Designing a minibinder against an Anaerolineae ester cyclase

The binder covered a largely hydrophobic surface of an ester cyclase from Anaerolineae, formed by helical side chains, neighbouring loops and the target's C-terminal tail. All structures and mutation effects described here came from computer prediction and were not measured.

Target sequence: MSTEQNKAVVRRFIEQVLNTKDVALVDELMAPDYVNHLMPGGREGFKQFVTMMPSAFPDLKWDLNIEHLIAEGDYVVVRATMHVTNAGKEASGSGLGEYRVVNGKIAEDWPISIGAELMQQVGVALPG

Starting binder, 73 residues: MLKELLEKLEKMKDGPMEDYVEYIEEFMKDNKLSPRTQVLLFFIIMYIRQNPPNHAEVGISLIEKIIEKLEDQ

Predicted structure:
């Protein structure tokens, strides 16, 4: 796969799965042996987490705006601005995430560095 | 239920980080937890996997905070 095709996979994942909280494309965009270096449970754990969030925090909204993608070989690095709101609180910040893409599917995921901090700021995660 | 998780994790505090993560995962599979509690435990696992200093104490402290928040509400 070209680096441009790898970027396209990551862009679709962010825009059509993460930003929508819709897991319909997970099996298309994520490898069966997908590993997230923070989140447990692989591809199925990712689906569980994303679908559970609206029930756990019905006011929670987030959006990642891609600033740019940098790719080399199988790897894609994303710089994005993330905006989060929950129960009248709001937070935003920029950070980096990294993905390894193989045969058109995300095989590894190093989640965006700012995400947990923003979730703490809006009361979804507890401070460490 | 969460107090039972705490007691087990305290007995495991000399163990490796992955044993903590695995036990919390198994606890989540074996118990009916509210969606909010499940999400909070997911974030605890994610925090522990960032490999903070004293990961066992951090994990225990965060679970204690969850228990306090639930009892105060």
């Amino acid at each position: 796969m070209s680096t441009e095709q790898n970027k396209a996979v990551v862009r679709r994942f962010i825009e059509q799965v993460l930003n929508t909280k819709d897991v319909a494309l997970v099996d298309e965009l994520m490898a069966p042996d997908y590993v997230n270096h923070l989140m447990p449970g692989g591809r199925e754990g990712f689906k569980q987490f994303v679908t559970m969030m609206p029930s756990a925090f019905p006011d929670l909204k987030w959006d990642l705006n891609i600033e740019h993608l940098i790719a080399e070989g199988d790897y894609v690095v994303v710089r994005a601005t993330m905006h989060v709101t929950n129960a009248g609180k709001e937070a935003s910040g920029s950070g980096l995430g990294e993905y390894r893409v193989v045969n058109g599917k995300i095989a590894e995921d190093w989640p965006i560095s700012i995400g947990a901090e923003l979730m703490q700021q809006v009361g979804v995660a507890l401070p460490g | 239920m969460l107090k039972e998780l705490l007691e087990k994790l305290e007995k495991m505090k000399d163990g490796p980080m992955e044993d903590y993560v695995e036990y919390i995962e198994e606890f989540m599979k074996d118990n009916k937890l509210s969606p909010r509690t499940q999400v909070l435990l997911f974030f605890i696992i994610m925090y522990i996997r960032q490999n903070p200093p004293n990961h066992a104490e951090v994990g225990i402290s965060l679970i204690e905070k969850i228990i306090e928040k639930l009892e105060d509400q």

The binder's third helix lay across the target's Leu38 to Pro40 loop and its patch from Phe49 to Phe57, while the fourth helix met the tail around Leu126. Mutations were chosen by a script and made in the binder. Each variant was compared with its parent, the best design up to that point.

The first variant, phenylalanine 42 to serine with lysine 65 to glutamine, was predicted to perform worse than the parent. Phe42 had rested against the target's Pro40, Phe49 and Met52, and Lys65 had hydrogen bonded to the target's Pro127 backbone. The variant could not be placed reliably. Small, polar serine plausibly left that greasy patch uncovered, though either mutation could have been responsible.

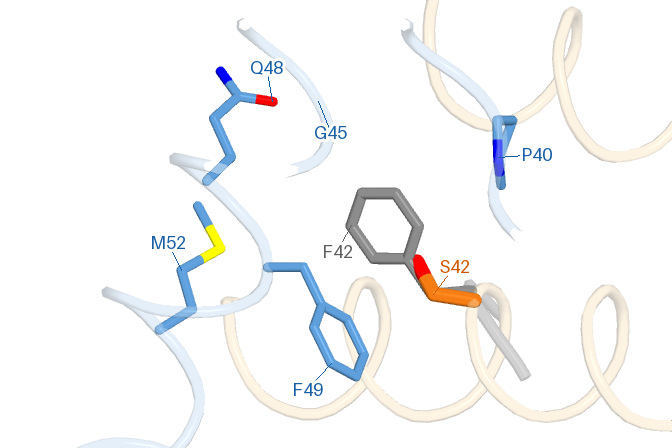
Phenylalanine 42 to serine near the target's Pro40, Phe49 and Met52, with the old side chain gray, the new one orange and target residues blue. Here and below, any dashes link polar atoms that lie close in one sampled model; a bond that most other predictions lack is treated as absent in the text.

From what the model said, leucine 62 to tyrosine likely had no effect on binding. The ring kept leucine's contact with the target's Leu126, added a hydrogen bond to that residue's backbone, and reached Pro127 and Gly128. Shifts elsewhere may have offset this, including the loss of a hydrogen bond from binder Arg49 to the target's Met39 backbone.

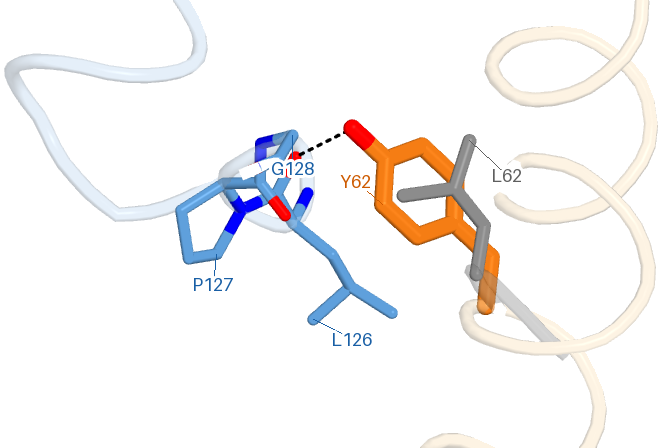
Leucine 62 to tyrosine beside the target's Leu126, Pro127 and Gly128.

The binder carrying serine 61 to histidine showed no change in predicted affinity. Neither side chain made lasting contact with the target. Binder Lys65 lost its hydrogen bond to the tail at no apparent cost.

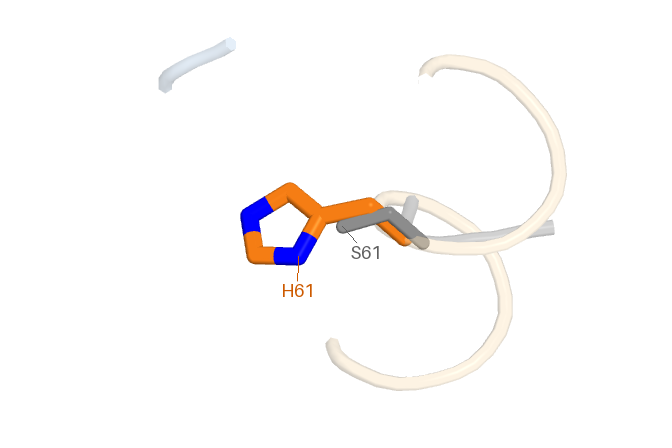
Serine 61 to histidine, with no target residue close enough to draw.

Arginine 49 to aspartate with glutamine 50 to asparagine performed far worse than the parent in the prediction. Both original residues had leaned on the target's Leu38, and Arg49 had hydrogen bonded to the target's Met39 backbone. No dependable arrangement of the complex emerged. Both replacements were shorter, and aspartate could not donate a hydrogen bond, so the hold on this loop may have failed.

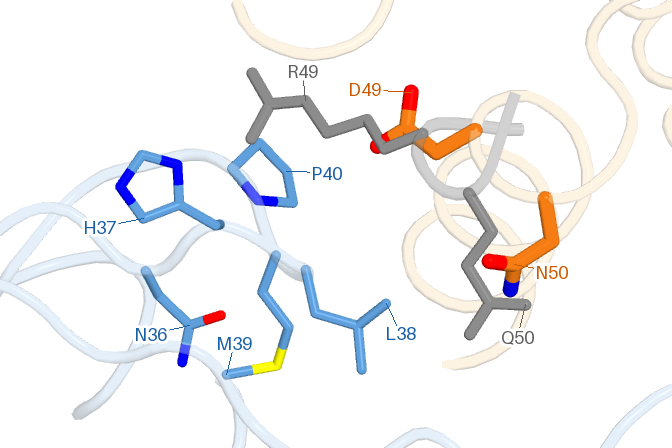
Arginine 49 to aspartate and glutamine 50 to asparagine by the target's Asn36 to Pro40 loop.

According to the model, arginine 36 to lysine with lysine 69 to arginine likely left binding unchanged. Lys36 lay against the target's Phe57 as arginine had. Arg69 reached the target's Leu126, a contact Lys69 had not maintained, without evident benefit.

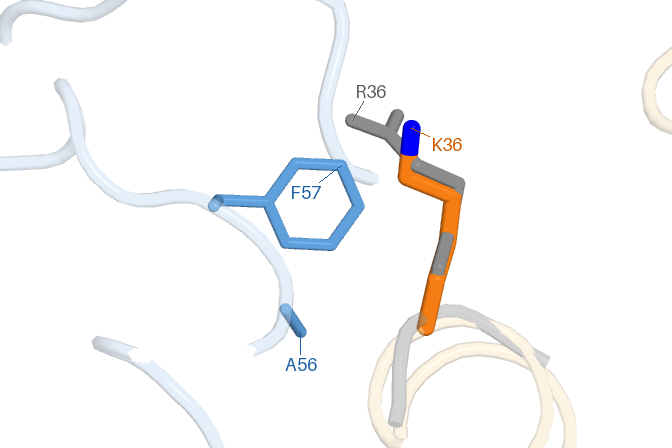
Arginine 36 to lysine near the target's Ala56 and Phe57.

Phenylalanine 42 to methionine with isoleucine 66 to leucine brought a gain in predicted affinity. Met42 kept the contacts with the target's Pro40 and Phe49 but gave up Met52, while Leu66 settled against the target's Leu126, which isoleucine had only grazed. Binder Leu40 also met target Phe57, and binder Arg49 lost its bond to target Met39. A better hydrophobic fit was the likely reason, though the two mutations could not be separated. This variant became the parent.

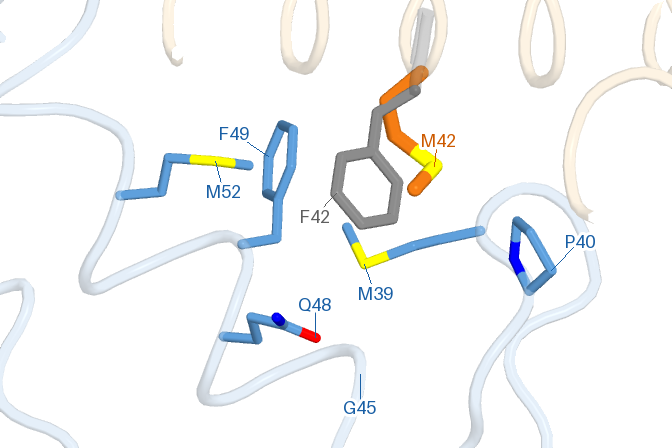
Phenylalanine 42 to methionine among the target's Met39, Pro40, Phe49 and Met52.

Arginine 36 to tryptophan with arginine 49 to asparagine was predicted to perform on par with the new parent. Trp36 covered the target's Ala56 as well as Phe57. In this parent Arg49 hydrogen bonded to the target's Leu38 backbone, and Asn49 preserved that bond and the Leu38 packing while losing contact with Pro40. In this pairing, at least, position 49 did not need a positive charge.

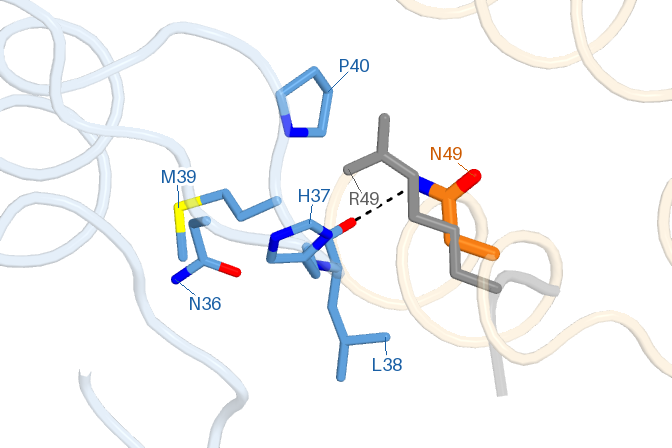
Arginine 49 to asparagine beside the target's Leu38, Met39 and Pro40.

The model suggested that lysine 65 to tyrosine likely diminished binding. The ring traded lysine's hydrogen bond to the target's Pro127 backbone for packing against Leu126 and Pro127. Binder Leu62 lost touch with target Leu126, while binder Leu40 and Ile44 picked it up. Since the same bond had been lost harmlessly before, this rearrangement around the tail may have mattered more.

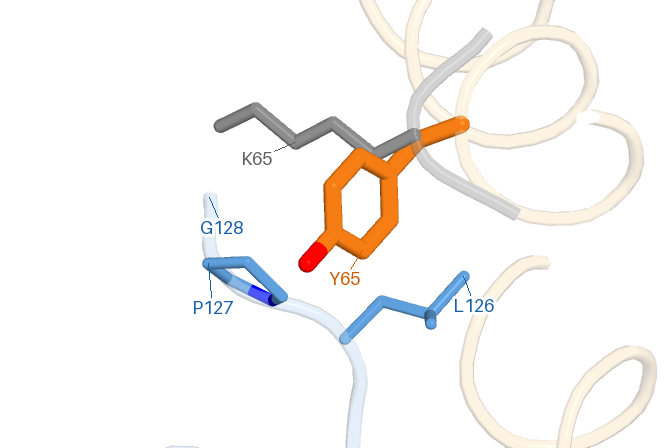
Lysine 65 to tyrosine beside the target's Leu126, Pro127 and Gly128.

The binder carrying valine 39 to proline and phenylalanine 43 to tyrosine showed a large loss of predicted affinity. Val39 had nestled among the target's Met52, Met53, Ala56 and Phe57, and Phe43 among its Phe49, Met53, Met119, Val124 and Ala125. The model could not settle on a binding mode. Proline may have distorted the helix, and tyrosine brought a hydroxyl into nonpolar surroundings.

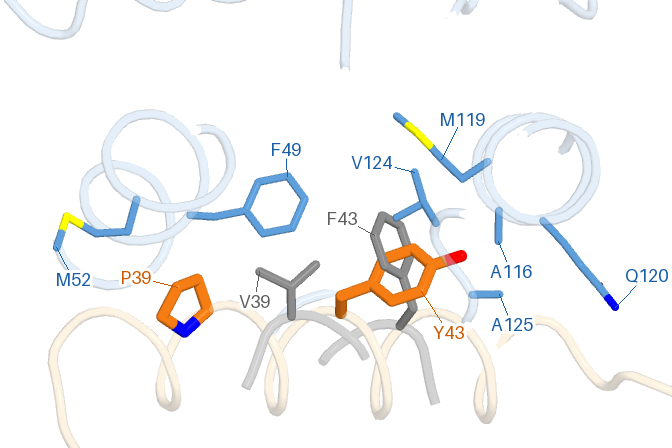
Valine 39 to proline and phenylalanine 43 to tyrosine near the target's Phe49, Met52, Met119 and Val124.

Arginine 49 to glutamate with glutamine 50 to leucine was computed to perform far worse than the parent. Both original residues had contacted the target's Leu38, and the variant's position on the target became uncertain. Like aspartate, glutamate could not donate arginine's hydrogen bond to the loop backbone, but Gln50 had again been replaced too, leaving the cause open.

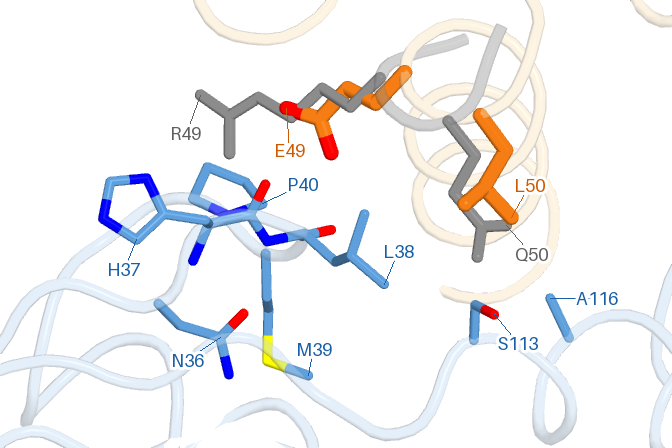
Arginine 49 to glutamate and glutamine 50 to leucine by the target's Asn36 to Pro40 loop.

From the model's account, arginine 36 to lysine alone likely had no effect on binding. Both side chains lay against the target's Phe57, presumably through their similar hydrocarbon stems.

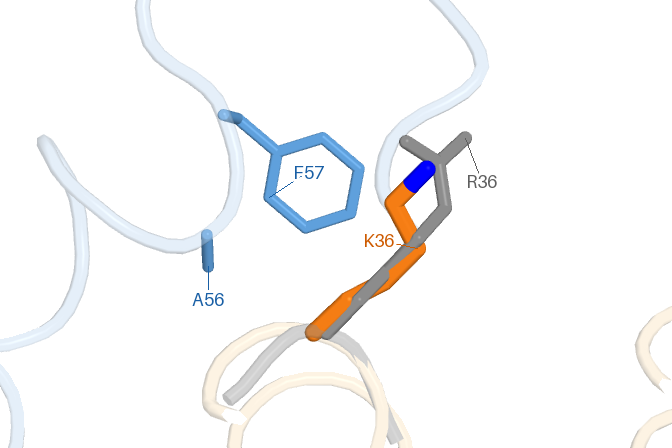
Arginine 36 to lysine next to the target's Ala56 and Phe57.

Arginine 36 to glutamate with isoleucine 44 to tyrosine gave a loss of predicted affinity. Glu36 left the target's Phe57 and only brushed Ala56, and Tyr44 lost isoleucine's faint contact with the target's Leu126. Lysine and tryptophan at position 36 had both kept Phe57 covered, so uncovering it was a plausible cause, although Tyr44 may have contributed.

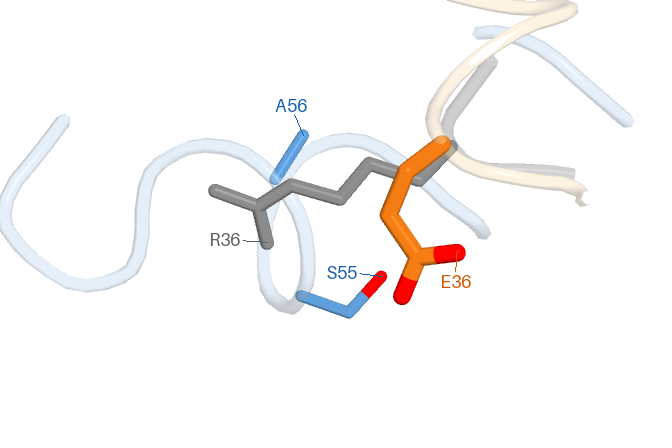
Arginine 36 to glutamate near the target's Ser55 and Ala56, with the old binder laid onto the new pose.

The variant with proline 35 to glycine and arginine 49 to glutamine performed far worse than the parent in the model. Pro35 had sat against the target's Ser55 and Ala56, and Arg49 against its Leu38 and Pro40. No trustworthy complex was predicted. Glutamine could still donate a hydrogen bond, as asparagine had, which cast some suspicion on glycine's missing side chain and greater flexibility, without settling the matter.

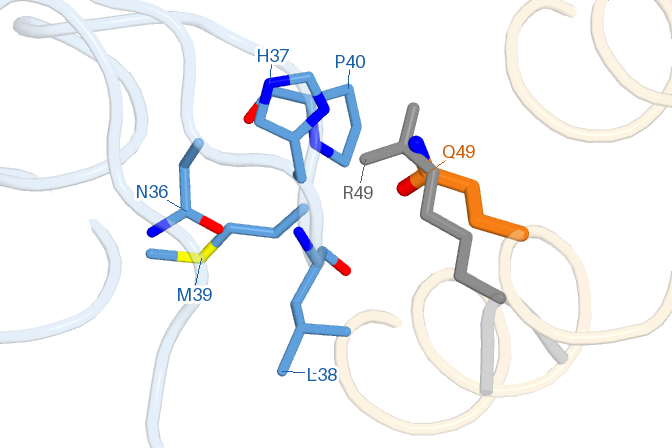
Arginine 49 to glutamine beside the target's Leu38, Met39 and Pro40.

According to the model, glycine 59 to alanine likely enhanced binding. The contacts did not explain it: neither residue engaged the target steadily, and binder Met46 and Arg49 lost their contacts with target Phe49 and Pro40, respectively. Alanine favors helices more than glycine does, so it may have steadied the fourth helix. The mutation was carried forward.

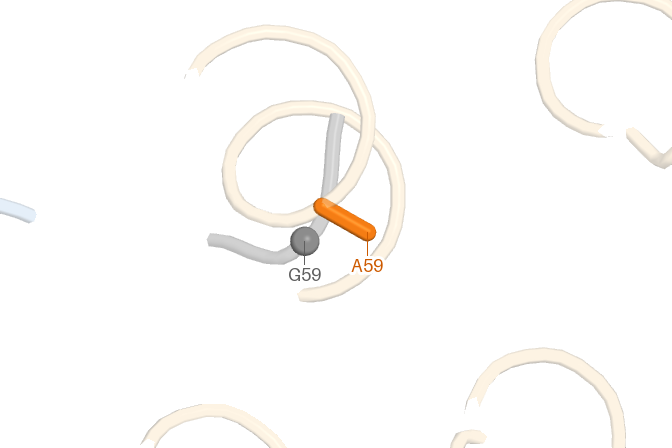
Glycine 59 to alanine, with no target residue close enough to draw.

On this parent, leucine 62 to tyrosine produced a loss of predicted affinity. Tyr62 again extended from the target's Leu126 to Pro127 and Gly128, this time hydrogen bonding to Gln120. Binder Tyr47 lost target Gly128, and binder Arg36 lost target Ala56, though other contacts formed. The mutation had been neutral earlier, so the nearby Ala59 and Leu66 may have changed how the ring fitted.

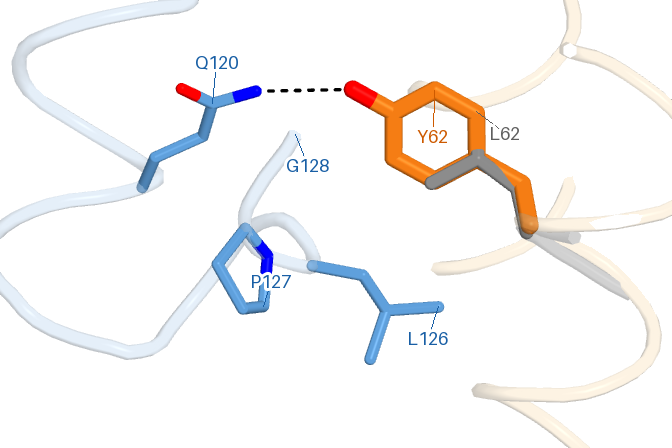
Leucine 62 to tyrosine near the target's Gln120, Leu126, Pro127 and Gly128.

Glutamate 25 to valine with isoleucine 45 to valine was predicted to perform better than the parent. Both original residues had pressed against the target's Pro40. Val45 still did, while Val25 only skimmed it. With no new contacts, the gain might have come from less crowding or from removing a charge beside the proline. Both mutations were kept, their separate shares unknown.

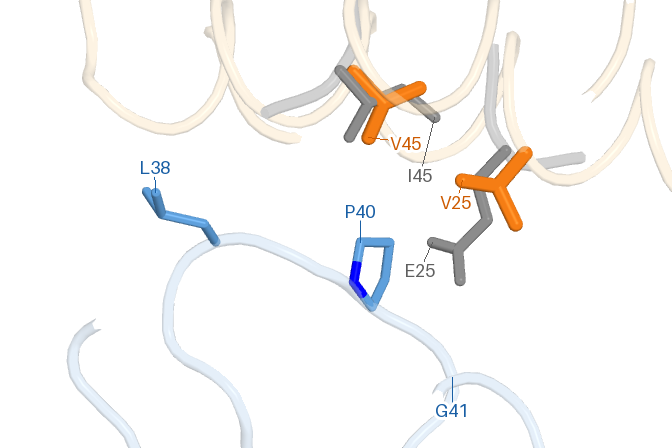
Glutamate 25 to valine and isoleucine 45 to valine near the target's Leu38, Pro40 and Gly41.

The model indicated that glutamate 22 to aspartate with arginine 36 to lysine likely had no effect on binding. Position 22 made no consistent target contact either way. Lys36 gave up the packing and backbone hydrogen bond that Arg36 now had with the target's Ala56, but it kept Phe57, which seemed to suffice.

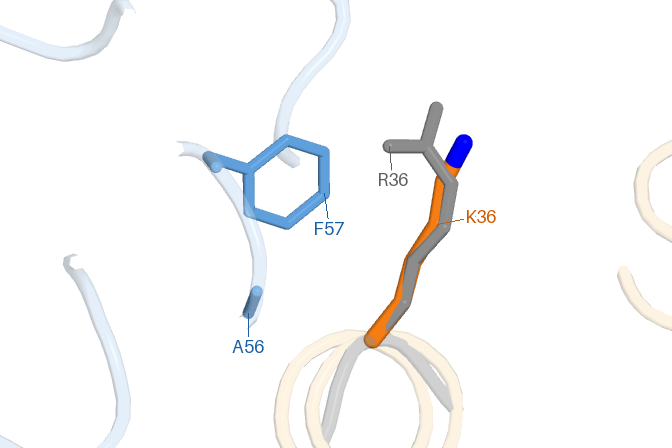
Arginine 36 to lysine beside the target's Ala56 and Phe57.

The binder carrying phenylalanine 43 to tyrosine and methionine 46 to glutamine showed a loss of predicted affinity. Tyr43 kept the target's Phe49, Met119, Val124 and Ala125 and added Ala116, while Gln46 touched the target's Leu38 and Met39 as methionine had. With the contacts preserved, the likely cost was placing polar groups against hydrophobic surface, at either position or both.

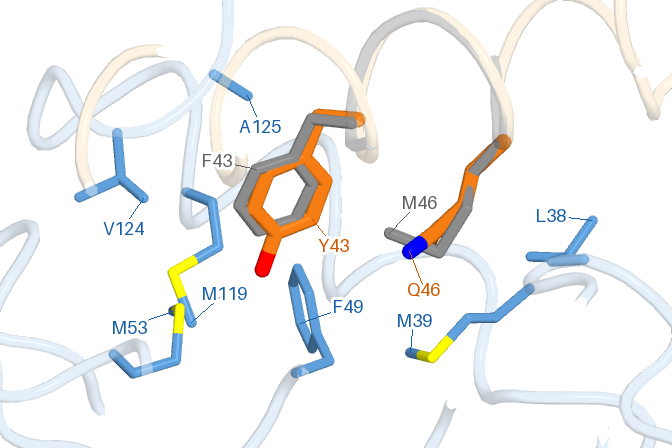
Phenylalanine 43 to tyrosine and methionine 46 to glutamine near the target's Leu38, Met39, Phe49, Met119 and Val124.

Glutamate 64 to lysine performed on par with the parent in the prediction. Neither residue stayed in contact with the target, which probably explained why reversing the charge made no difference.

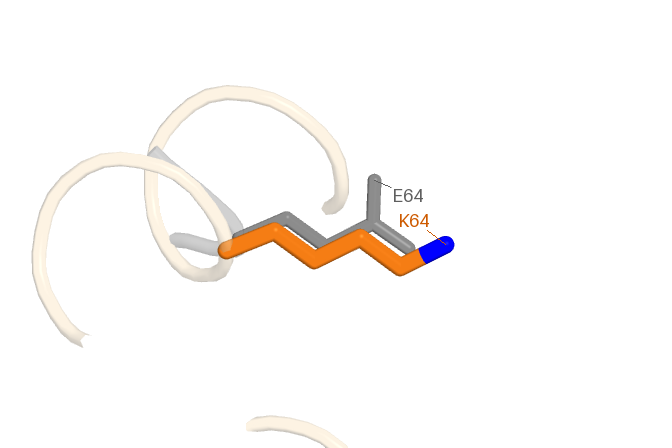
Glutamate 64 to lysine, with no target residue close enough to draw.

The best design overall carried Val25, Met42, Val45, Ala59 and Leu66. It was predicted to bind far better than the starting binder, with a confidently modelled interface.

Final binder: MLKELLEKLEKMKDGPMEDYVEYIVEFMKDNKLSPRTQVLLMFIVMYIRQNPPNHAEVAISLIEKLIEKLEDQ

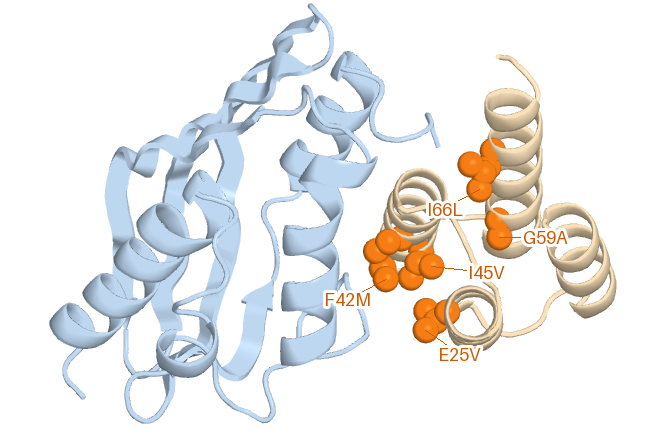
The final complex, with the target pale blue, the binder pale orange and side chains that differ from the start as orange spheres.

The predictions favored a nonpolar face on the binder's third helix. Val39, Met42 and Phe43 surrounded the target's Phe49, with Val39 reaching its Met52, Met53, Ala56 and Phe57, and Phe43 its Met119, Val124 and Ala125. Binder Val45 and Met46 covered the target's Leu38 to Pro40 loop. At one end of the helix, they favored keeping Pro35 and a residue at 36 able to cover target Phe57, whether arginine, lysine or tryptophan. At the other, they favored Gln50 beside a hydrogen bond donor at 49, where arginine reached the target's Asn36 and Leu38 backbone. Asparagine was tolerated there, though the glutamine variant fared poorly.

On the fourth helix, the predictions favored leucines at 62 and 66 against the target's Leu126, lysine at 65, and alanine at 59 despite its lack of target contact. They argued against tyrosine at 62 or 65. On the evidence of paired mutations only, they also disfavored polar groups at 42, 43 or 46, acidic residues at 36 or 49, glycine at 35 and proline at 39.